The target was a bacterial endonuclease.

Target sequence: MNKKFIQLAKDRNLLYRGGFLPYNPTLLEHARNLRKHATPEERKLWKFLKSLPIRVLRQRPIDHYIVDFYIPAQNTVIEIDGGQHFSEVGKQMDSTRTKTLELYDLKVLRYTNLEIISEFDAVCKLLYSEFALDR

Starting minibinder sequence: MEREVRRMIREAERLIRQVRRMAKDDEEMRQKIDFLEEFFKGIKAMKNPAEKIQPLKELLGDLKYALDEVEDMLENANQ

Here is the predicted structure of the unmutated complex.
Amino acid sequence: MNKKFIQLAKDRNLLYRGGFLPYNPTLLEHARNLRKHATPEERKLWKFLKSLPIRVLRQRPIDHYIVDFYIPAQNTVIEIDGGQHFSEVGKQMDSTRTKTLELYDLKVLRYTNLEIISEFDAVCKLLYSEFALDR
Amino acid sequence: MEREVRRMIREAERLIRQVRRMAKDDEEMRQKIDFLEEFFKGIKAMKNPAEKIQPLKELLGDLKYALDEVEDMLENANQ
Repeated sequence: MNKKFIQLAKDRNLLYRGGFLPYNPTLLEHARNLRKHATPEERKLWKFLKSLPIRVLRQRPIDHYIVDFYIPAQNTVIEIDGGQHFSEVGKQMDSTRTKTLELYDLKVLRYTNLEIISEFDAVCKLLYSEFALDR
Repeated sequence: MEREVRRMIREAERLIRQVRRMAKDDEEMRQKIDFLEEFFKGIKAMKNPAEKIQPLKELLGDLKYALDEVEDMLENANQ
């Protein structure tokens, strides 16, 4: 078990036994609901991600957050940011969220709804390269 | 207290069987369930039923978290 994660889980009141990253188990029901009611952008990106030969999880509780996509083997989280993320409050919340996730040695990749809608081929090429699938 | 512990143990047993059944071709998840089952054995071996409550709640959380993962993966494999 990772000693840093043990301390983080204790300090932040999270479940951690070593098999999974620290998480809030009370979020699981909300996560399942978010999965059932995915946005069009989330569904579009999911269709691409599930076609890849990698394990990808949707709406996964990590810490006190539910991340849009989690790739365990790559220690990577992908987030699709909605319109509210462009406000100063939303930007501050996004920064805090990213810094917290990075405590678990996670890389956080963020794409806007507009990028998913209008630049999707470019997003897919970047992800394909990020996961070393073009080699 | 003892009745509550027995109910949680039965639930953990059902979840373990369910996850193993759903993850029969998923070596990564099988390894995680083996790990959780070793914790479960340790909990069952405790002498004081009251001391089992919190560890069982935590184990059930992990088992439900694992079940959610395999259910999502199987749903997507059938799409």

All structures and outcomes described here were computed predictions, and none was checked by experiment.

## Step 1: K32Y

K32, on the binder's second helix, rested against the target's F20. With K32Y, the design ranked far lower than the starting sequence, which remained the running best. The tyrosine still met F20, but the binder shifted, and its G61 and D62 lost their backbone hydrogen bonds to target Y23. The ring probably could not fit without disturbing those contacts.

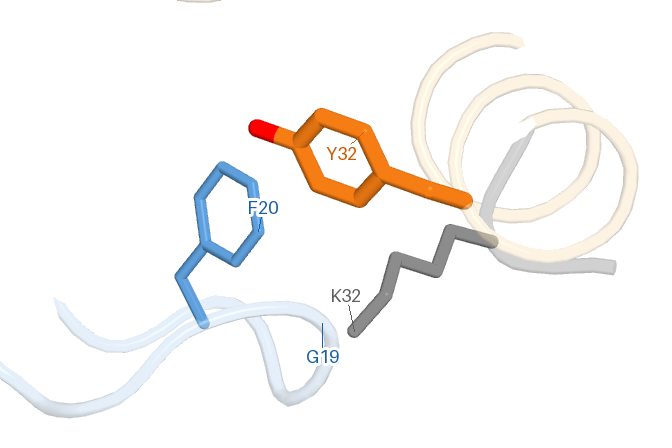
K32Y beside target G19 and F20, with the old side chain in gray, the new one in orange and the target's residues in blue. Here and below, any dashes link polar atoms that lie close in one sampled model; the text goes by what most predictions agree on, which may be fewer bonds.

## Step 2: E58L

E58L replaced a glutamate on the binder's third helix that lay against target L15 and formed a salt bridge with target R17. The result ranked far lower than the running best. Leucine only grazed R17 and no longer reached L15. A hydrophobic side chain cannot balance an arginine's charge, so losing the salt bridge was a likely cause.

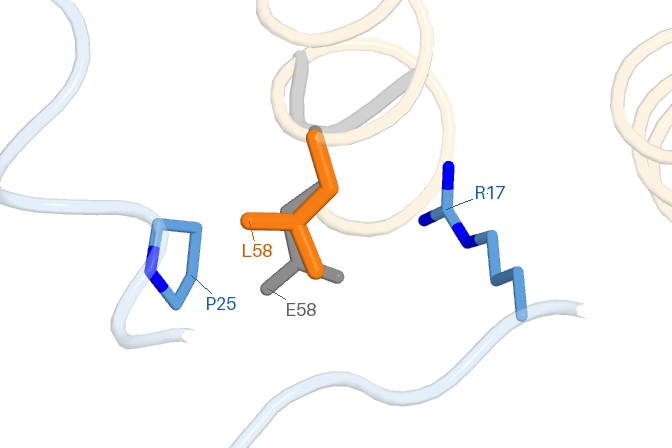
E58L with target R17 and P25, the old binder overlaid on the new pose.

## Step 3: F39A

The binder's F39, on the second helix, made only a glancing contact with target R17. Trimming it with F39A left the ranking about level, and the mutation was not kept. Alanine was just as marginal a neighbour for R17, suggesting that the aromatic ring had contributed little.

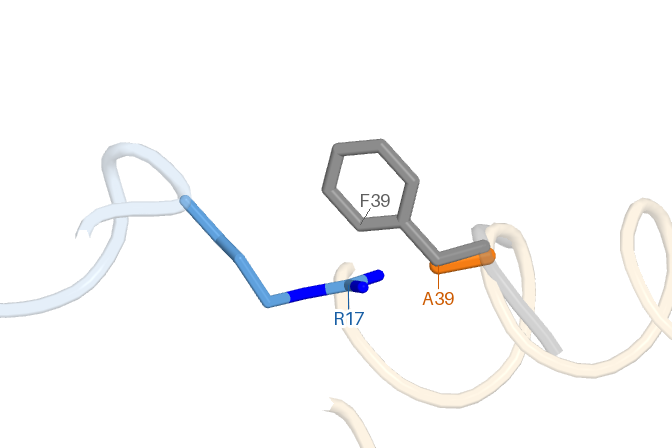
F39A beside target R17.

## Step 4: E69R

E69R reversed a charge on the binder's third helix, where glutamate formed salt bridges with target R55 and R60 and touched L57. This design ranked far below the running best. The new arginine lay against L57 and R60, but brought its positive charge close to R55. Attraction had probably given way to repulsion.

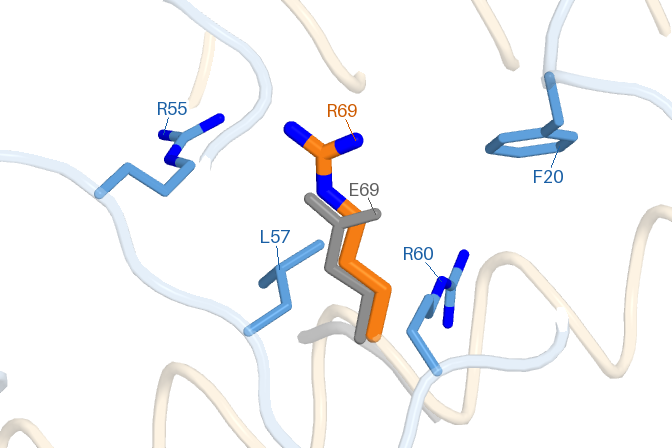
E69R among target F20, R55, L57 and R60.

## Step 5: N76W

Near the end of the binder's third helix, N76 touched target W46 and hydrogen-bonded to it. N76W ranked about the same as the running best and was not carried forward. Tryptophan leaned on target K50 instead, while binder M73 lost contact with target L57. The gains and losses may have roughly cancelled.

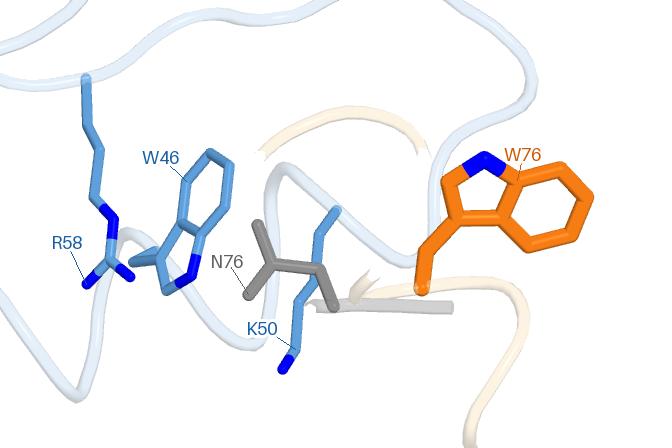
N76W with target W46, K50 and R58.

## Step 6: K32Q

K32Q put a neutral amide in place of the binder lysine that rested on target F20. It ranked much lower than the running best. Glutamine scarcely reached target G19 and F20, and binder D68 lost its salt bridge with target R60. Lysine's long, flexible stem may have supported the pose in a way that the shorter side chain could not.

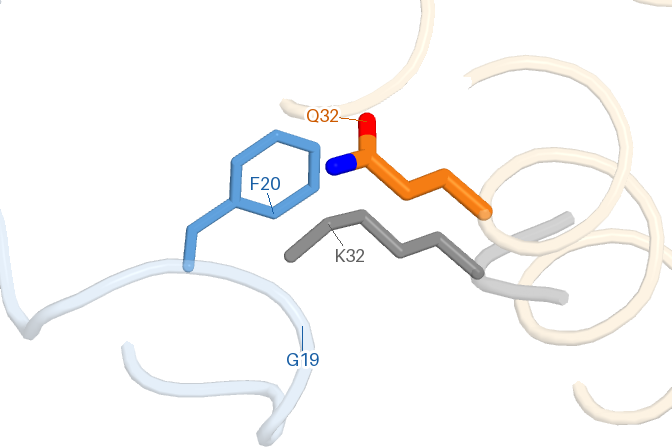
K32Q beside target G19 and F20.

## Step 7: D62K

D62, on the binder's third helix, touched target L15 and F20 and hydrogen-bonded to target Y23. With D62K, the design fell far below the running best. Lysine kept the L15 and F20 contacts and formed hydrogen bonds to the target backbone at L15, F20 and L21, but none to Y23. The new bonds apparently did not make up for the old, perhaps partly because a positive charge was unwelcome on this arginine-rich surface.

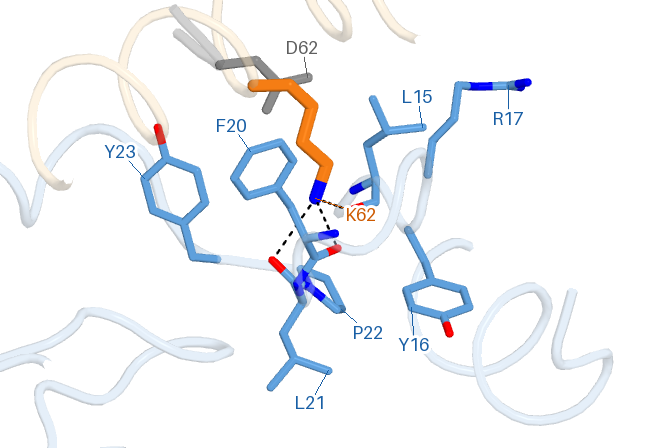
D62K among target L15, Y16, R17, F20, L21, P22 and Y23.

## Step 8: K32W

K32W placed the largest aromatic side chain where the binder's lysine met target F20. The design ranked lower than the running best. Tryptophan preserved that contact, but binder G61 and D62 lost their backbone hydrogen bonds to target Y23, as they had with tyrosine. Covering F20 seemed insufficient if the neighbouring helix was disturbed, though the contacts did not explain why tryptophan cost less.

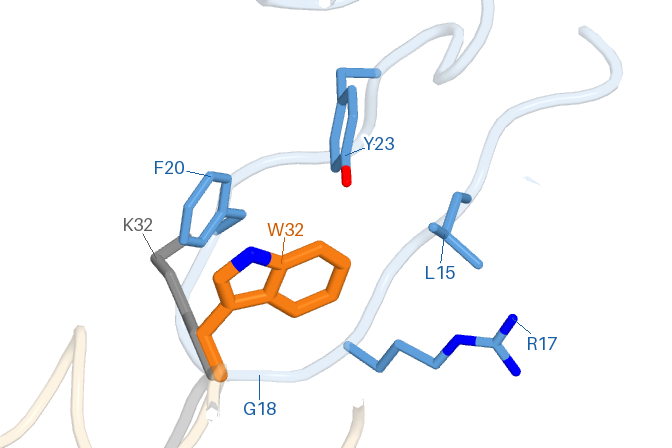
K32W with target L15, R17, G18, F20 and Y23, the old binder overlaid on the new pose.

## Step 9: Y65R

On the binder's third helix, Y65 nestled among target F20, Y23, L28, R60 and P61, hydrogen-bonding to R60 and to the backbone of P61. Y65R ranked far lower than the running best. The binder could no longer be placed reliably, so no new contacts could be assigned. Tyrosine had probably anchored the interface by combining a broad ring with a polar tip, whereas arginine offered a flexible chain with the same charge as R60.

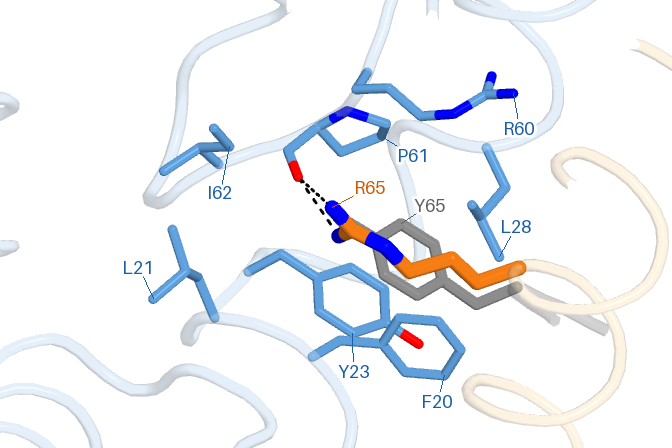
Y65R with target F20, L21, Y23, L28, R60, P61 and I62.

## Step 10: A66K

A66K lengthened a small residue on the binder's third helix that only brushed target F20. The ranking dropped far below that of the running best. The new lysine lay against F20, but binder K32 lost its own contact there, and binder D62 parted from target L15. The longer side chain may have crowded its neighbours while adding an unfavourable positive charge.

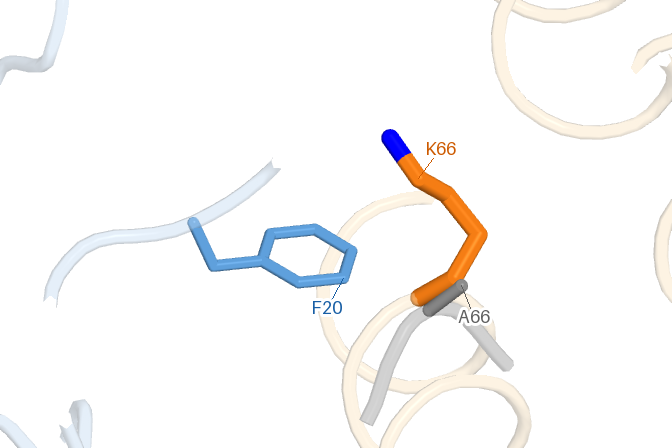
A66K beside target F20.

## Step 11: E69D

E69D kept the charge but shortened the binder side chain that paired with target R55 and R60 and touched L57. This variant ranked far lower than the running best. Aspartate stayed against L57 but paired with target R35 instead, and binder Y65 lost its backbone hydrogen bond to R60. Taken with E69R, this suggested that the position needed glutamate's reach as well as its charge.

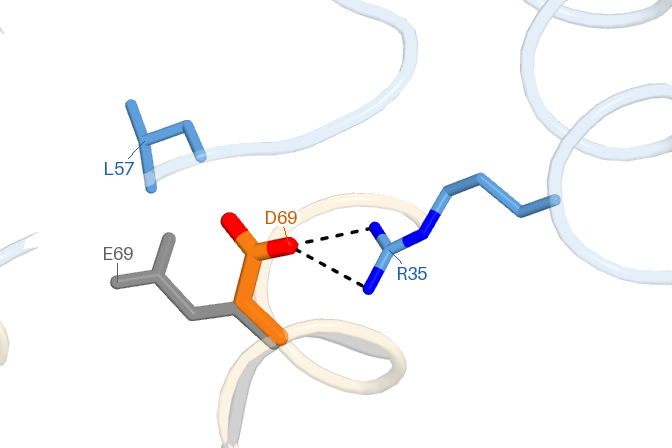
E69D with target R35 and L57, the old binder overlaid on the new pose.

## Step 12: D62F

D62F put an aromatic ring in place of the binder aspartate that hydrogen-bonded to target Y23 and touched L15 and F20. It ranked lower than the running best. Phenylalanine settled against target L15, Y16 and R17, the bonds to Y23 disappeared, and binder E58 lost its salt bridge with R17. As with D62K, new contacts seemed a poor trade for the link to Y23.

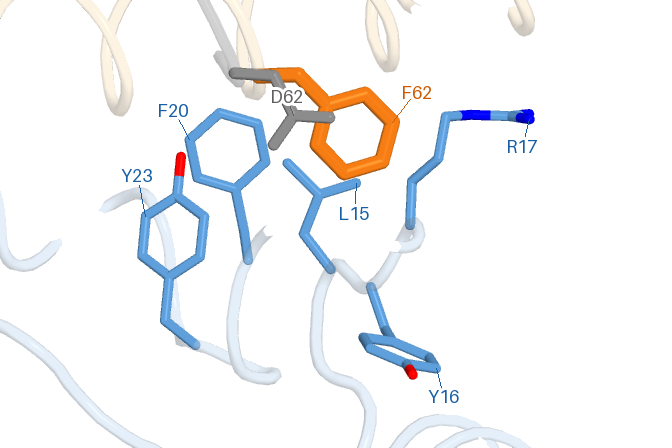
D62F among target L15, Y16, R17, F20 and Y23.

## Step 13: K32E

K32E reversed the charge of the binder lysine lying on target F20. Against the running best, the design ranked far lower. Glutamate touched target G19 and F20 and gained salt bridges with R55 and R60, yet binder G61 and D62 again lost their backbone hydrogen bonds to target Y23. The new attraction may have pulled the binder out of position, so that a locally sensible pairing harmed the wider interface.

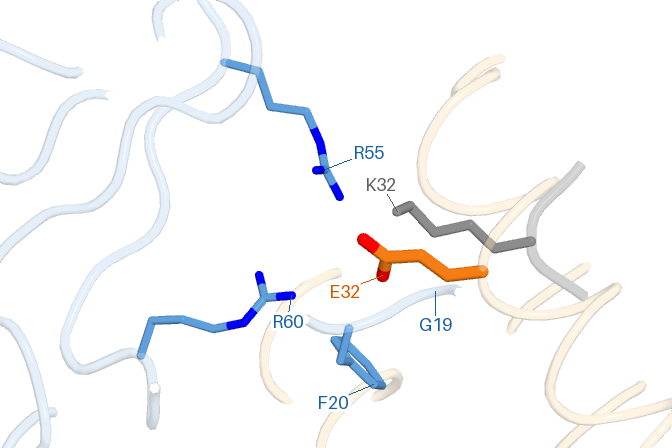
K32E with target G19, F20, R55 and R60.

## Step 14: G61H

G61, on the binder's third helix, had no side chain and met the target through a backbone hydrogen bond to Y23. G61H ranked higher and became the running best. Histidine retained that bond and laid its ring against target P25. It probably helped by filling unused space without sacrificing the existing interaction.

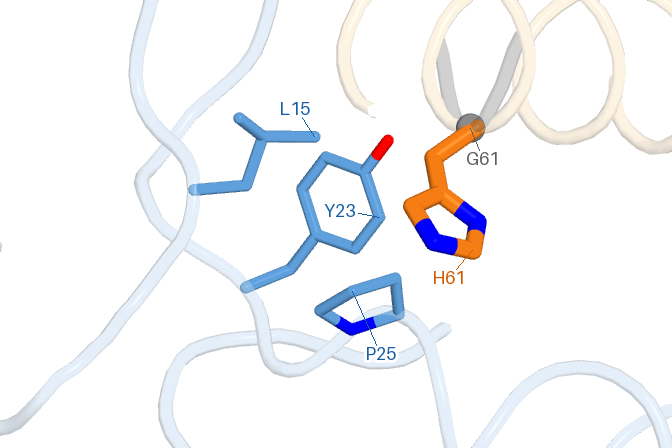
G61H with target L15, Y23 and P25.

## Step 15: F39D

In the running best, which now carried G61H, binder F39 rested against target R17. Adding F39D moved the design higher in the ranking, and both mutations were carried forward. Aspartate formed a salt bridge with R17, while binder L36 gained contact with target F20 and binder Q79 hydrogen-bonded to target K50. Since alanine had made little difference in the starting design, the benefit likely came from the added charge rather than the removal of the ring.

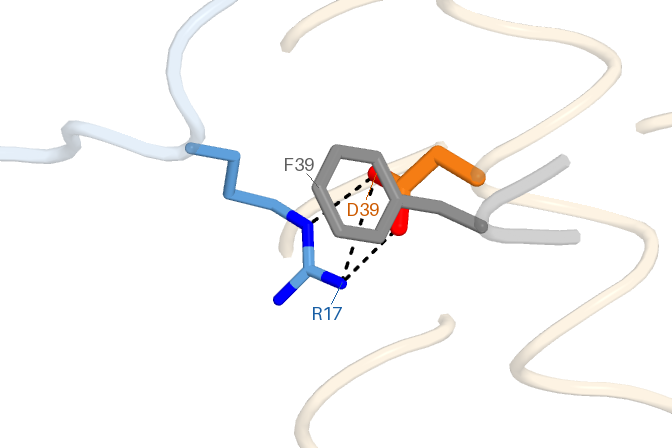
F39D beside target R17.

## Step 16: D72Y

D72Y replaced an aspartate on the binder's third helix that formed a salt bridge with target R58. The variant ranked lower than the running best and was set aside. Tyrosine lay along target L57 and R58, but the salt bridge was gone, as was the hydrogen bond between binder Q79 and target K50. Charge pairing appeared to be worth more here than extra surface contact.

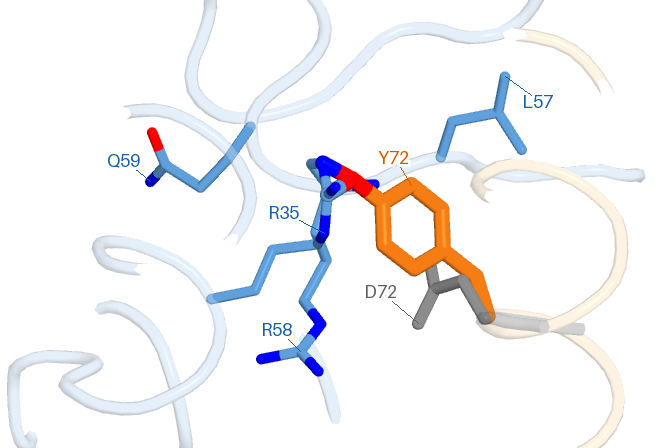
D72Y with target R35, L57, R58 and Q59.

## The final design and its lessons

The best design overall combined G61H and F39D. It ranked far higher than the start, and its interface was predicted with confidence.

Final sequence: MEREVRRMIREAERLIRQVRRMAKDDEEMRQKIDFLEEDFKGIKAMKNPAEKIQPLKELLHDLKYALDEVEDMLENANQ

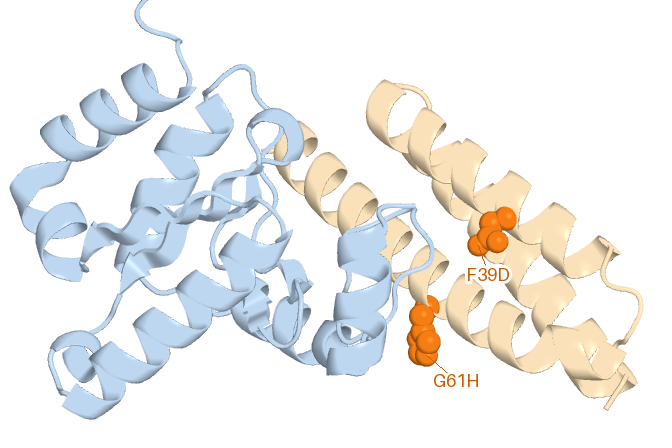
The whole final complex, with the target in pale blue, the binder in pale orange and the side chains changed by F39D and G61H as orange spheres.

The predictions favoured a binder centred on a tyrosine at position 65, seated among target F20, Y23, R60 and P61. Beside it, they favoured an aspartate at 62 to hydrogen-bond with target Y23, and a histidine at 61 to cover target P25. Next to target F20, the binder's flexible K32 outranked every replacement tried, and its small A66 outranked lysine.

Around this centre, the predictions favoured acidic side chains facing the target's arginines: binder D39 and E58 for R17, binder E69 for R55 and R60, and binder D72 for R58. Binder position 76 was more forgiving, accepting either asparagine or tryptophan. The changes to avoid were adding positive charge at binder positions 62, 65, 66 or 69, trading salt bridges for hydrophobic or aromatic side chains, shortening E69, and gaining any new contact at the expense of the hydrogen bonds to target Y23.